# Nanobody substitutions against an eL8/eL30/eS12/Gadd45 domain

The target is a ribosomal protein eL8/eL30/eS12/Gadd45 domain-containing protein, and the sequence used may be just one domain of it. The site combines a helical face with the neighbouring strands and loops. The binder is a 125-residue nanobody, and both chains are numbered sequentially, with no antibody scheme.

Target: MSDLNKLIKAKVKEGKVIMGYGEVLKLLKTQKLKKVVYANNLPADKIKMIEHNSKISKTDIEEYQGNGMDLGLVCGKPFSVGVIAIKGSEK

Starting nanobody: QVQLVESGGGSVQAGGSLRLSCAASGYISDFLSVGWFRQAPGKEREGVAALRVVLEKPYYADSVKGRFTVSLDNAKNTVYLQMNSLKPEDTALYYCAAGNKPSPGELSGERYDYWGQGTQVTVSA

Predicted starting complex, target first:
Amino acid sequence: MSDLNKLIKAKVKEGKVIMGYGEVLKLLKTQKLKKVVYANNLPADKIKMIEHNSKISKTDIEEYQGNGMDLGLVCGKPFSVGVIAIKGSEK
Amino acid sequence: QVQLVESGGGSVQAGGSLRLSCAASGYISDFLSVGWFRQAPGKEREGVAALRVVLEKPYYADSVKGRFTVSLDNAKNTVYLQMNSLKPEDTALYYCAAGNKPSPGELSGERYDYWGQGTQVTVSA
């Protein structure tokens, strides 16, 4: 959890975070990502879609312990962010 | 409108096992989470076990970890709670629940929109 915030902040600095439900879903349909993180107030139908595609792509998925505004803040954005993807590996 | 109907409750001696079933009038795959709750006389209802349906990921209260197993049979549209090594403290009315609400935790009742009427489990010493 606090480790998750550190990971997100570091990956944002590295330019390795993709933000947005639609963009993340597109990526999940074509590749394995390091991790997908979604806000705890994301609508259930979107959560299920992200979970389904993450299971198929064998991508790690985690519910953020905060709403979209909280996740946006960790990502350095002044607006709500519902879903993010962290692109793979240390590069 | 979804109806949930529990079955499989009964009386058993300590150390015994029971398997609870929960049948749904609608598709269980339509829910984010399904779960089992219990309420003993004079106590608040508490979450026992839950399953994140798509991920097939279970969650358990500390008091039942290693003894209870939640599972889903999609073909039968039925949720199960296998209860092993039962203790008198497990005596309670057991409810099945299903929901789509975001919430602070999988074992929080606030996550669940639909509830069954309950099935009694009694464990004698």

On the target, the helical face presents Ala44, Ile47, Lys48, Glu51, His52 and Lys55, while the strands contribute Tyr38, Ile61 and Glu63. All structures and effects here are computed, not measured, with each outcome drawn from a comparison of predicted interfaces. Every candidate is built on the incumbent, the best design so far, and judged against it.

## 1. R52L

Binding-wise, the R52L variant is predicted to be impaired. In CDR2, Arg52 hydrogen-bonds to the target's Tyr38, lies against Glu51 and forms salt bridges with Glu51 and Glu63. Leucine offers neither charge nor a side-chain donor to this acidic patch, which may be why the complex can no longer be modelled with confidence. Arg52 stays.

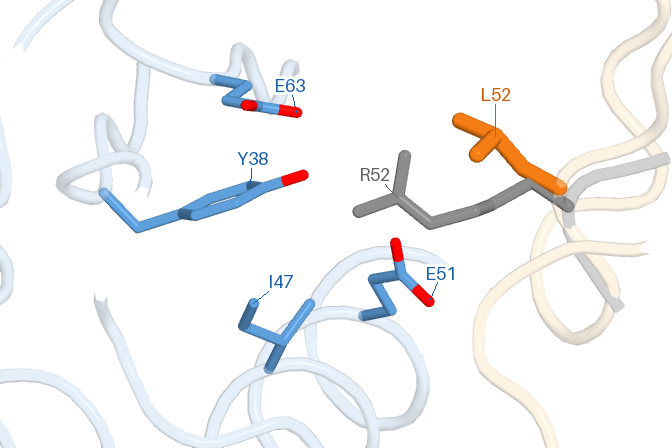
R52L, with the old side chain in gray, the new one in orange, and target Tyr38, Ile47, Glu51 and Glu63 in blue. These views use one predicted model apiece and draw its polar contacts as dashes; some don't hold up in repeat predictions, and the text doesn't count them.

## 2. S33D

With S33D, binding holds about steady in the model. Neither serine nor aspartate at this CDR1 position touches the target consistently. Elsewhere, the binder's Asn100 gains a hydrogen bond to target Lys48, and its Pro102 settles against Ala44, but without net benefit. The substitution is not kept.

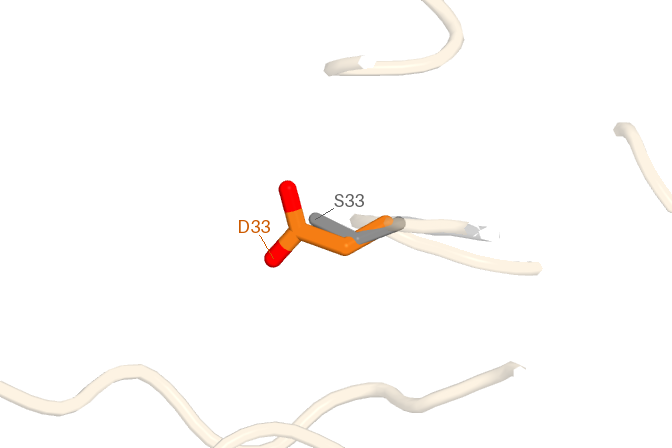
S33D, with no target residue near enough to draw.

## 3. L32Y

L32Y, compared with the incumbent, is predicted to reduce affinity. Leu32 in CDR1 makes a hydrophobic contact with the target's Ile47, whereas the tyrosine variant has no reliable placement. A rigid aromatic ring may fit this part of the helix less well than leucine, which is retained.

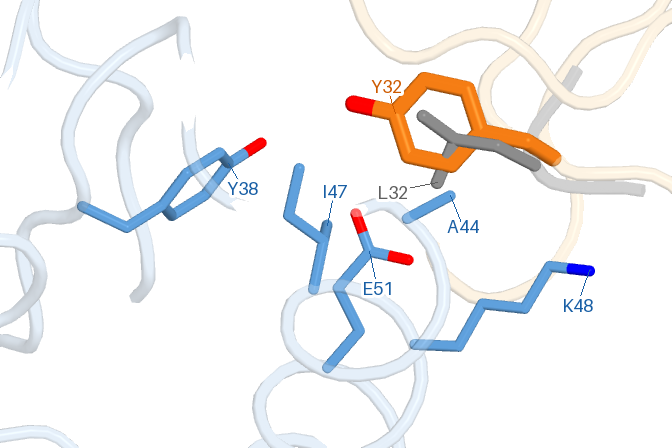
L32Y near target Tyr38, Ala44, Ile47, Lys48 and Glu51.

## 4. L55I

L55I yields a binder expected to grip the target less firmly. Leu55 in CDR2 rests against target Glu51 and Ile61, and with isoleucine the docking becomes uncertain. The two side chains are isomers, so shape is the likely issue: isoleucine branches closer to the backbone. Leu55 remains.

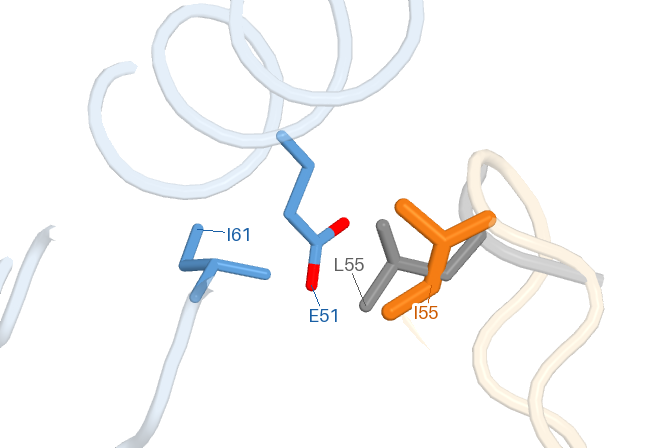
L55I beside target Glu51 and Ile61.

## 5. R52Y

With R52Y, affinity will probably decrease. Tyrosine can donate a hydrogen bond, but it cannot replace arginine's salt bridges to target Glu51 and Glu63, and no trustworthy complex emerges. Like the leucine result, this points to a need for positive charge, and the incumbent stands.

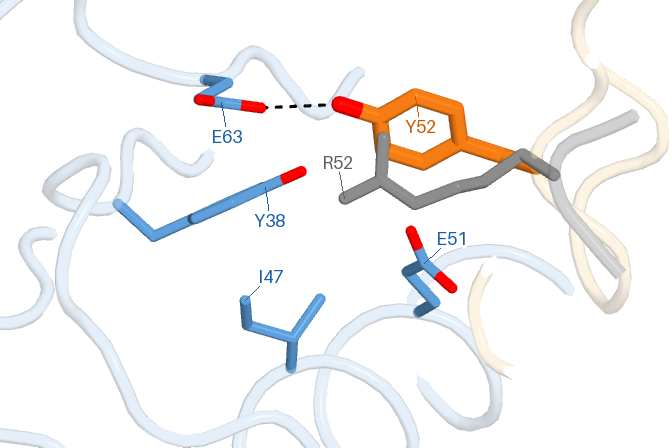
R52Y among target Tyr38, Ile47, Glu51 and Glu63.

## 6. N100V

Predicted binding of the N100V variant is essentially unchanged. Asn100 in CDR3 sits against the target's Ala44, which valine only grazes, while the backbone of the binder's Ser29 picks up a hydrogen bond to target Lys48. The position looks tolerant, but valine is not adopted.

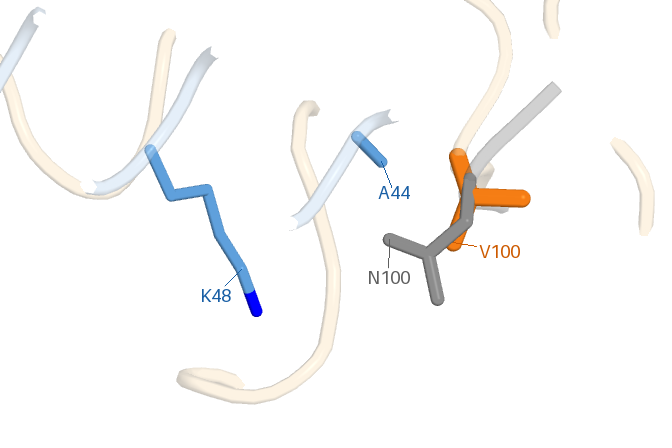
N100V near target Ala44 and Lys48.

## 7. V54I/P104G/D113E

When V54I/P104G/D113E is tried, modelled binding rises. Ile54 in CDR2 keeps valine's packing against target Lys48, Glu51 and His52, along with the backbone hydrogen bond to Lys55. In CDR3, Pro104 brushes target Gln65 and its glycine replacement brushes Glu63, while position 113 has no lasting contact in either form. The binder's Asn100 also gains a hydrogen bond to Lys48.

An extra carbon at 54 could fill space along the helix, and glycine could relax the loop, but no single substitution can be credited. All three enter the new incumbent.

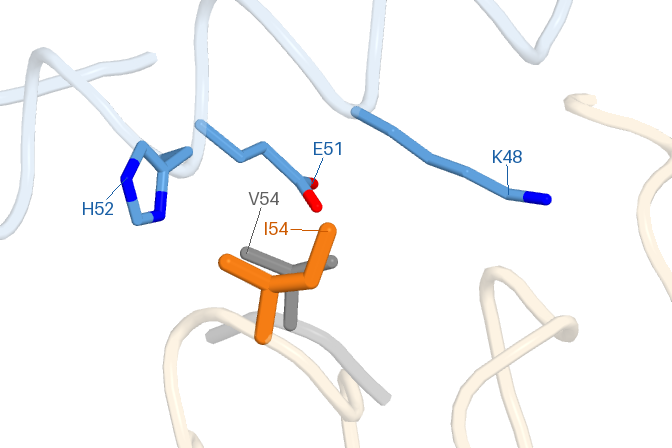
V54I against target Lys48, Glu51 and His52.

## 8. S103G

S103G is predicted to enhance affinity over the incumbent. Ser103 in CDR3 has no consistent partner, whereas glycine lightly touches the target's Asn40 and Glu63. Removing the side chain plausibly lets the loop approach more closely or adopt a more suitable backbone conformation. Gly103 is carried forward.

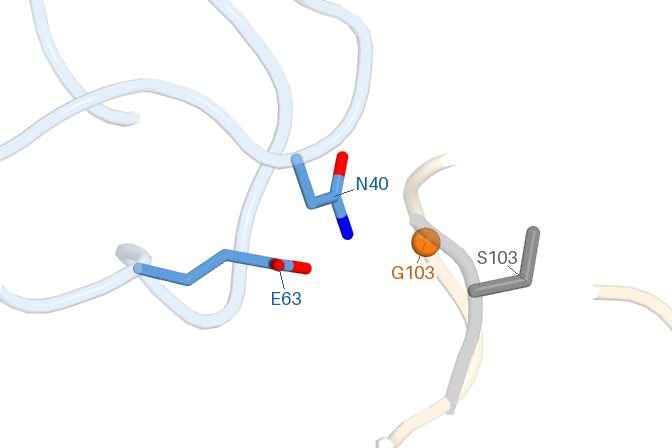
S103G near target Asn40 and Glu63.

## 9. D30E

D30E gives a binder predicted to hold the target about as firmly as the incumbent. This CDR1 residue hydrogen-bonds to target Lys48 through its backbone, so the bond survives a longer side chain. With nothing gained, Asp30 stays.

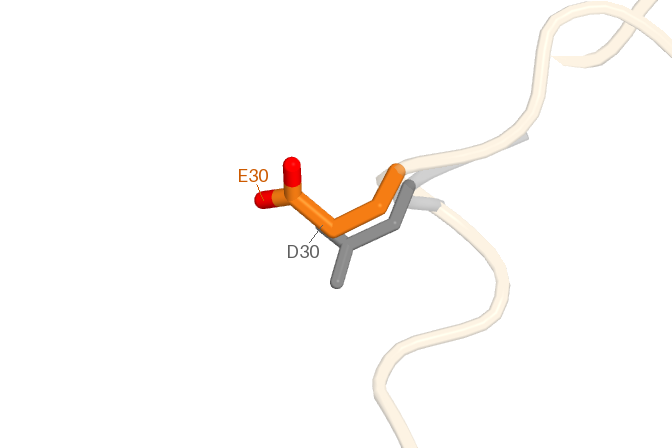
D30E, with no target residue within drawing range.

## 10. R52L/I54E/L55H

With R52L/I54E/L55H, affinity will probably fall sharply. In the incumbent, Arg52 engages target Tyr38 and Glu51, Ile54 lies across Lys48, Glu51 and His52, and Leu55 meets Glu51 and Ile61. The variant has no dependable binding mode. It removes a positive charge, adds an acid near the target's Glu51 and makes a hydrophobic contact more polar. R52L was unfavorable alone, but the other two cannot be judged separately, and none is kept.

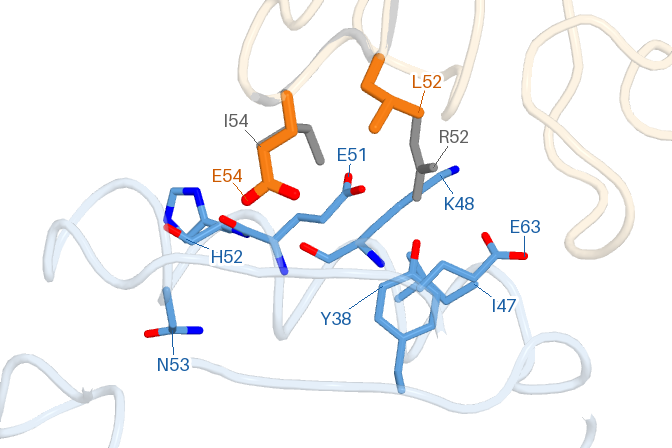
R52L and I54E laid onto the earlier design's pose, near target Tyr38, Lys48, Glu51, His52 and Glu63.

## 11. L32M/P102W/R111K

For binding, the L32M/P102W/R111K variant is computed to be severely impaired. Leu32 now lies against target Ile47 and Lys48, while in CDR3 Pro102 contacts Ile47 and Arg111 forms a salt bridge with Glu63. With all three replaced, the model cannot place the nanobody confidently. Tryptophan may be too bulky, methionine too flexible or lysine too short, and the blame cannot be divided. The incumbent holds.

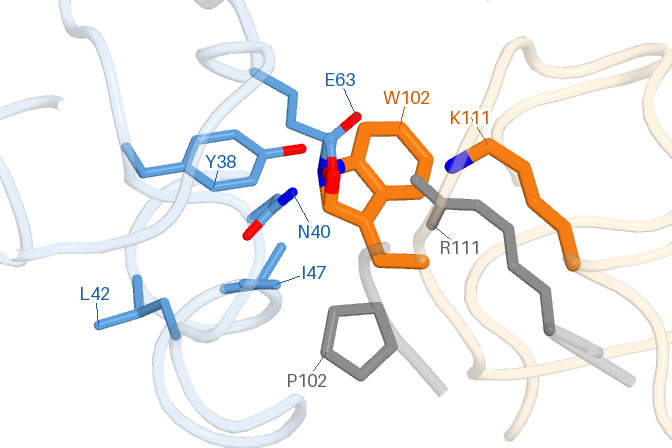
P102W and R111K near target Tyr38, Asn40, Leu42, Ile47 and Glu63.

## 12. G103L

On trying G103L, binding drops in the model. Leucine keeps glycine's faint contact with target Asn40 but loses the one with Glu63. Given that glycine also outperformed serine, a side chain here seems to hinder the loop's approach. Gly103 is retained.

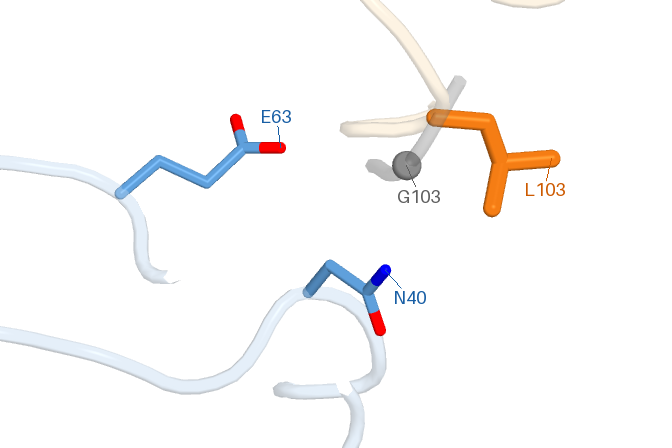
G103L near target Asn40 and Glu63.

## 13. L55V

Relative to the incumbent, L55V is predicted to reduce affinity. Valine still meets target Glu51 but no longer reaches Ile61, and the binder's Pro102 loses its packing on Ile47. Both valine and isoleucine branch at the beta carbon, suggesting that leucine's more distant fork is what spans helix and strand. Leu55 stays.

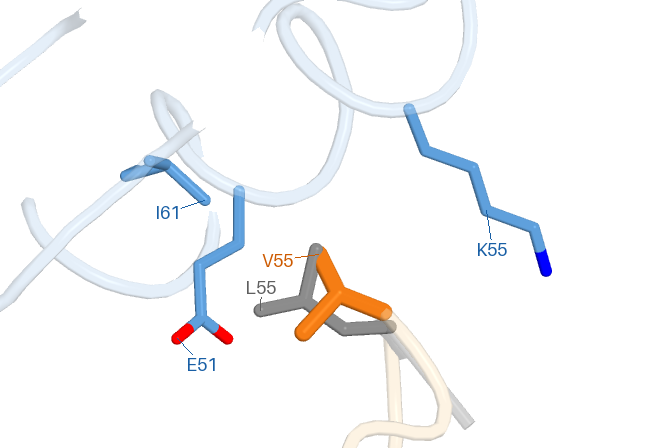
L55V near target Glu51, Lys55 and Ile61.

## 14. N100L

N100L yields a binder expected to grip about as firmly as the incumbent. Leucine preserves the contact with target Ala44 and gives up asparagine's hydrogen bond to Lys48. That bond therefore looks dispensable, consistent with the tolerance seen for valine. Asn100 is left in place.

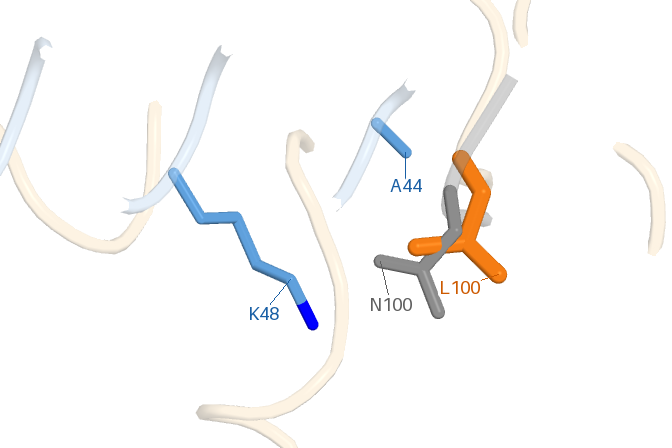
N100L beside target Ala44 and Lys48.

## 15. R52Y

When R52Y is made in the current incumbent, affinity will probably decrease steeply. Arginine's hydrogen bond to target Tyr38 and salt bridge to Glu51 give way to an uncertain pose. The intervening substitutions do not appear to have relieved the need for this charge, so Arg52 remains.

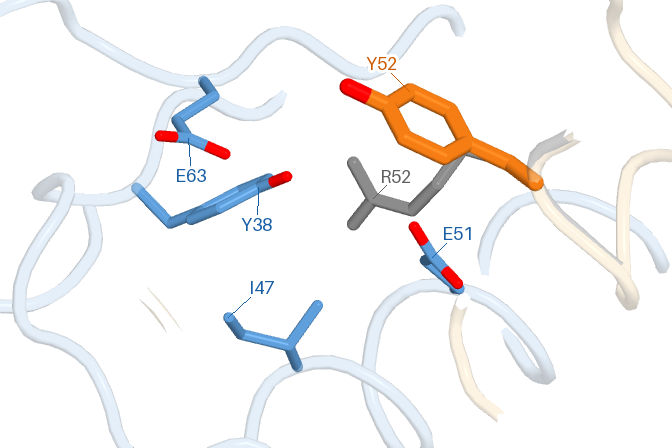
R52Y laid onto the earlier design's pose, with target Tyr38, Ile47, Glu51 and Glu63.

## 16. S33D

In the current incumbent, the S33D variant shows greatly improved predicted binding and takes over. Position 33 still has no stable contact with the target, so direct interactions do not explain the gain. Because the same substitution was neutral in the starting design, its effect depends on the background, perhaps through the shape of the loops.

In this new incumbent, the binder's Gly103 makes a backbone hydrogen bond to target Glu63, and Pro102 lies against both Asn40 and Ile47.

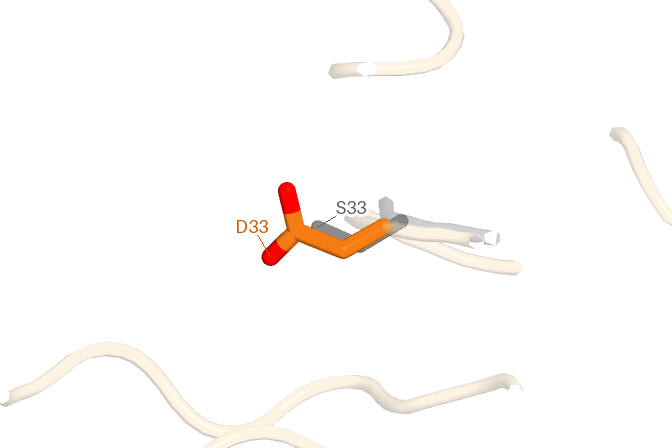
S33D, with no target residue close enough to show.

## 17. P102M

With P102M, modelled binding drops heavily. Methionine retains the contact with target Ile47 but trades Asn40 for Glu63. The binder's Leu32 gains packing on Ala44, while Gly103 loses its backbone hydrogen bond to Glu63. Proline's compact ring probably holds CDR3 in a shape that larger side chains disturb, which would also fit the earlier tryptophan-containing variant. Pro102 stays.

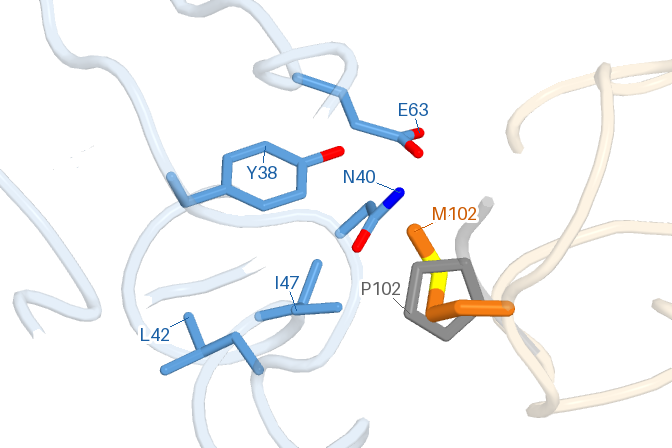
P102M among target Tyr38, Asn40, Leu42, Ile47 and Glu63.

## 18. G103R

G103R is predicted to reduce affinity greatly against the incumbent. Arginine might seem a natural partner for target Glu63, yet it makes no persistent contact. The backbone hydrogen bond to Glu63 disappears, as does the packing of the binder's Pro102 on Asn40. As with serine and leucine, having a side chain at all seems to be the difficulty, and glycine is kept.

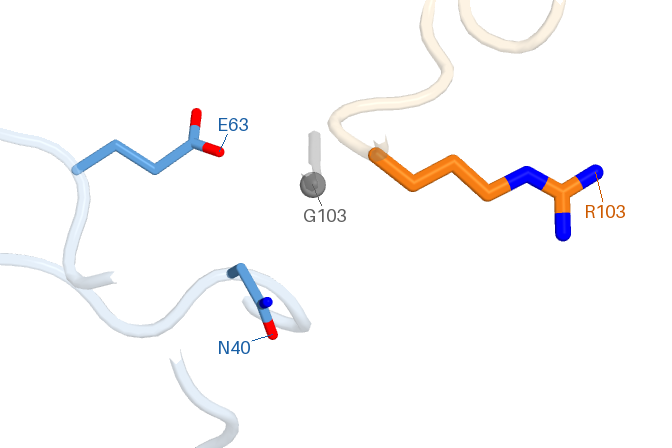
G103R near target Asn40 and Glu63.

## 19. L32F

L32F produces a binder expected to hold the target far less firmly. Leucine's packing against target Ile47 and Lys48 is replaced by a complex too uncertain to interpret. Phenylalanine lacks tyrosine's hydroxyl and is still unfavorable, so the ring itself is the likely problem. Leu32 is retained.

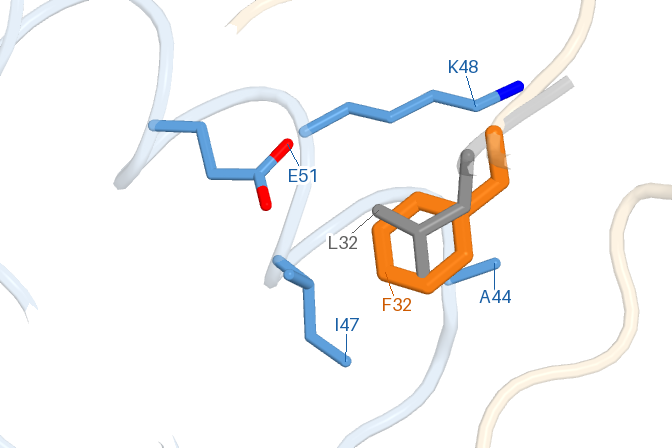
L32F near target Ala44, Ile47, Lys48 and Glu51.

## The best design and what the target favors

The best design is candidate 16, which carries S33D/V54I/S103G/P104G/D113E. Its interface is confidently modelled, and its predicted binding is far better than that of the starting nanobody.

Final nanobody: QVQLVESGGGSVQAGGSLRLSCAASGYISDFLDVGWFRQAPGKEREGVAALRVILEKPYYADSVKGRFTVSLDNAKNTVYLQMNSLKPEDTALYYCAAGNKPGGGELSGERYEYWGQGTQVTVSA

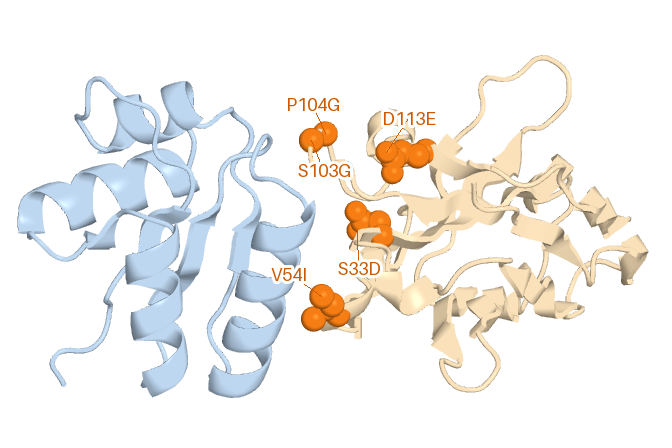
The final complex, with the target in pale blue, the binder in pale orange and side chains that differ from the start as orange spheres.

The predictions favor a binder anchored by CDR2, with arginine at 52 to engage the target's Tyr38, Glu51 and Glu63. Around it they favor well-fitted aliphatic side chains: Leu32 against target Ile47 and Lys48, Ile54 along the helix, and Leu55 between Glu51 and Ile61. The binder's Glu56 and Arg111 add salt bridges to Lys55 and Glu63, though neither was tested alone.

In CDR3, the preference is for proline at 102 and glycine at 103, whose backbone can then reach target Glu63. Ile54, Gly104 and Glu113 are supported only as a group, and Asp33 helps, apparently indirectly, only with the other four substitutions present. Positions 30 and 100 tolerate the replacements tried. The models argue against an uncharged residue at 52, aromatic rings at 32, beta-branching at 55, larger residues at 102 and any side chain at 103.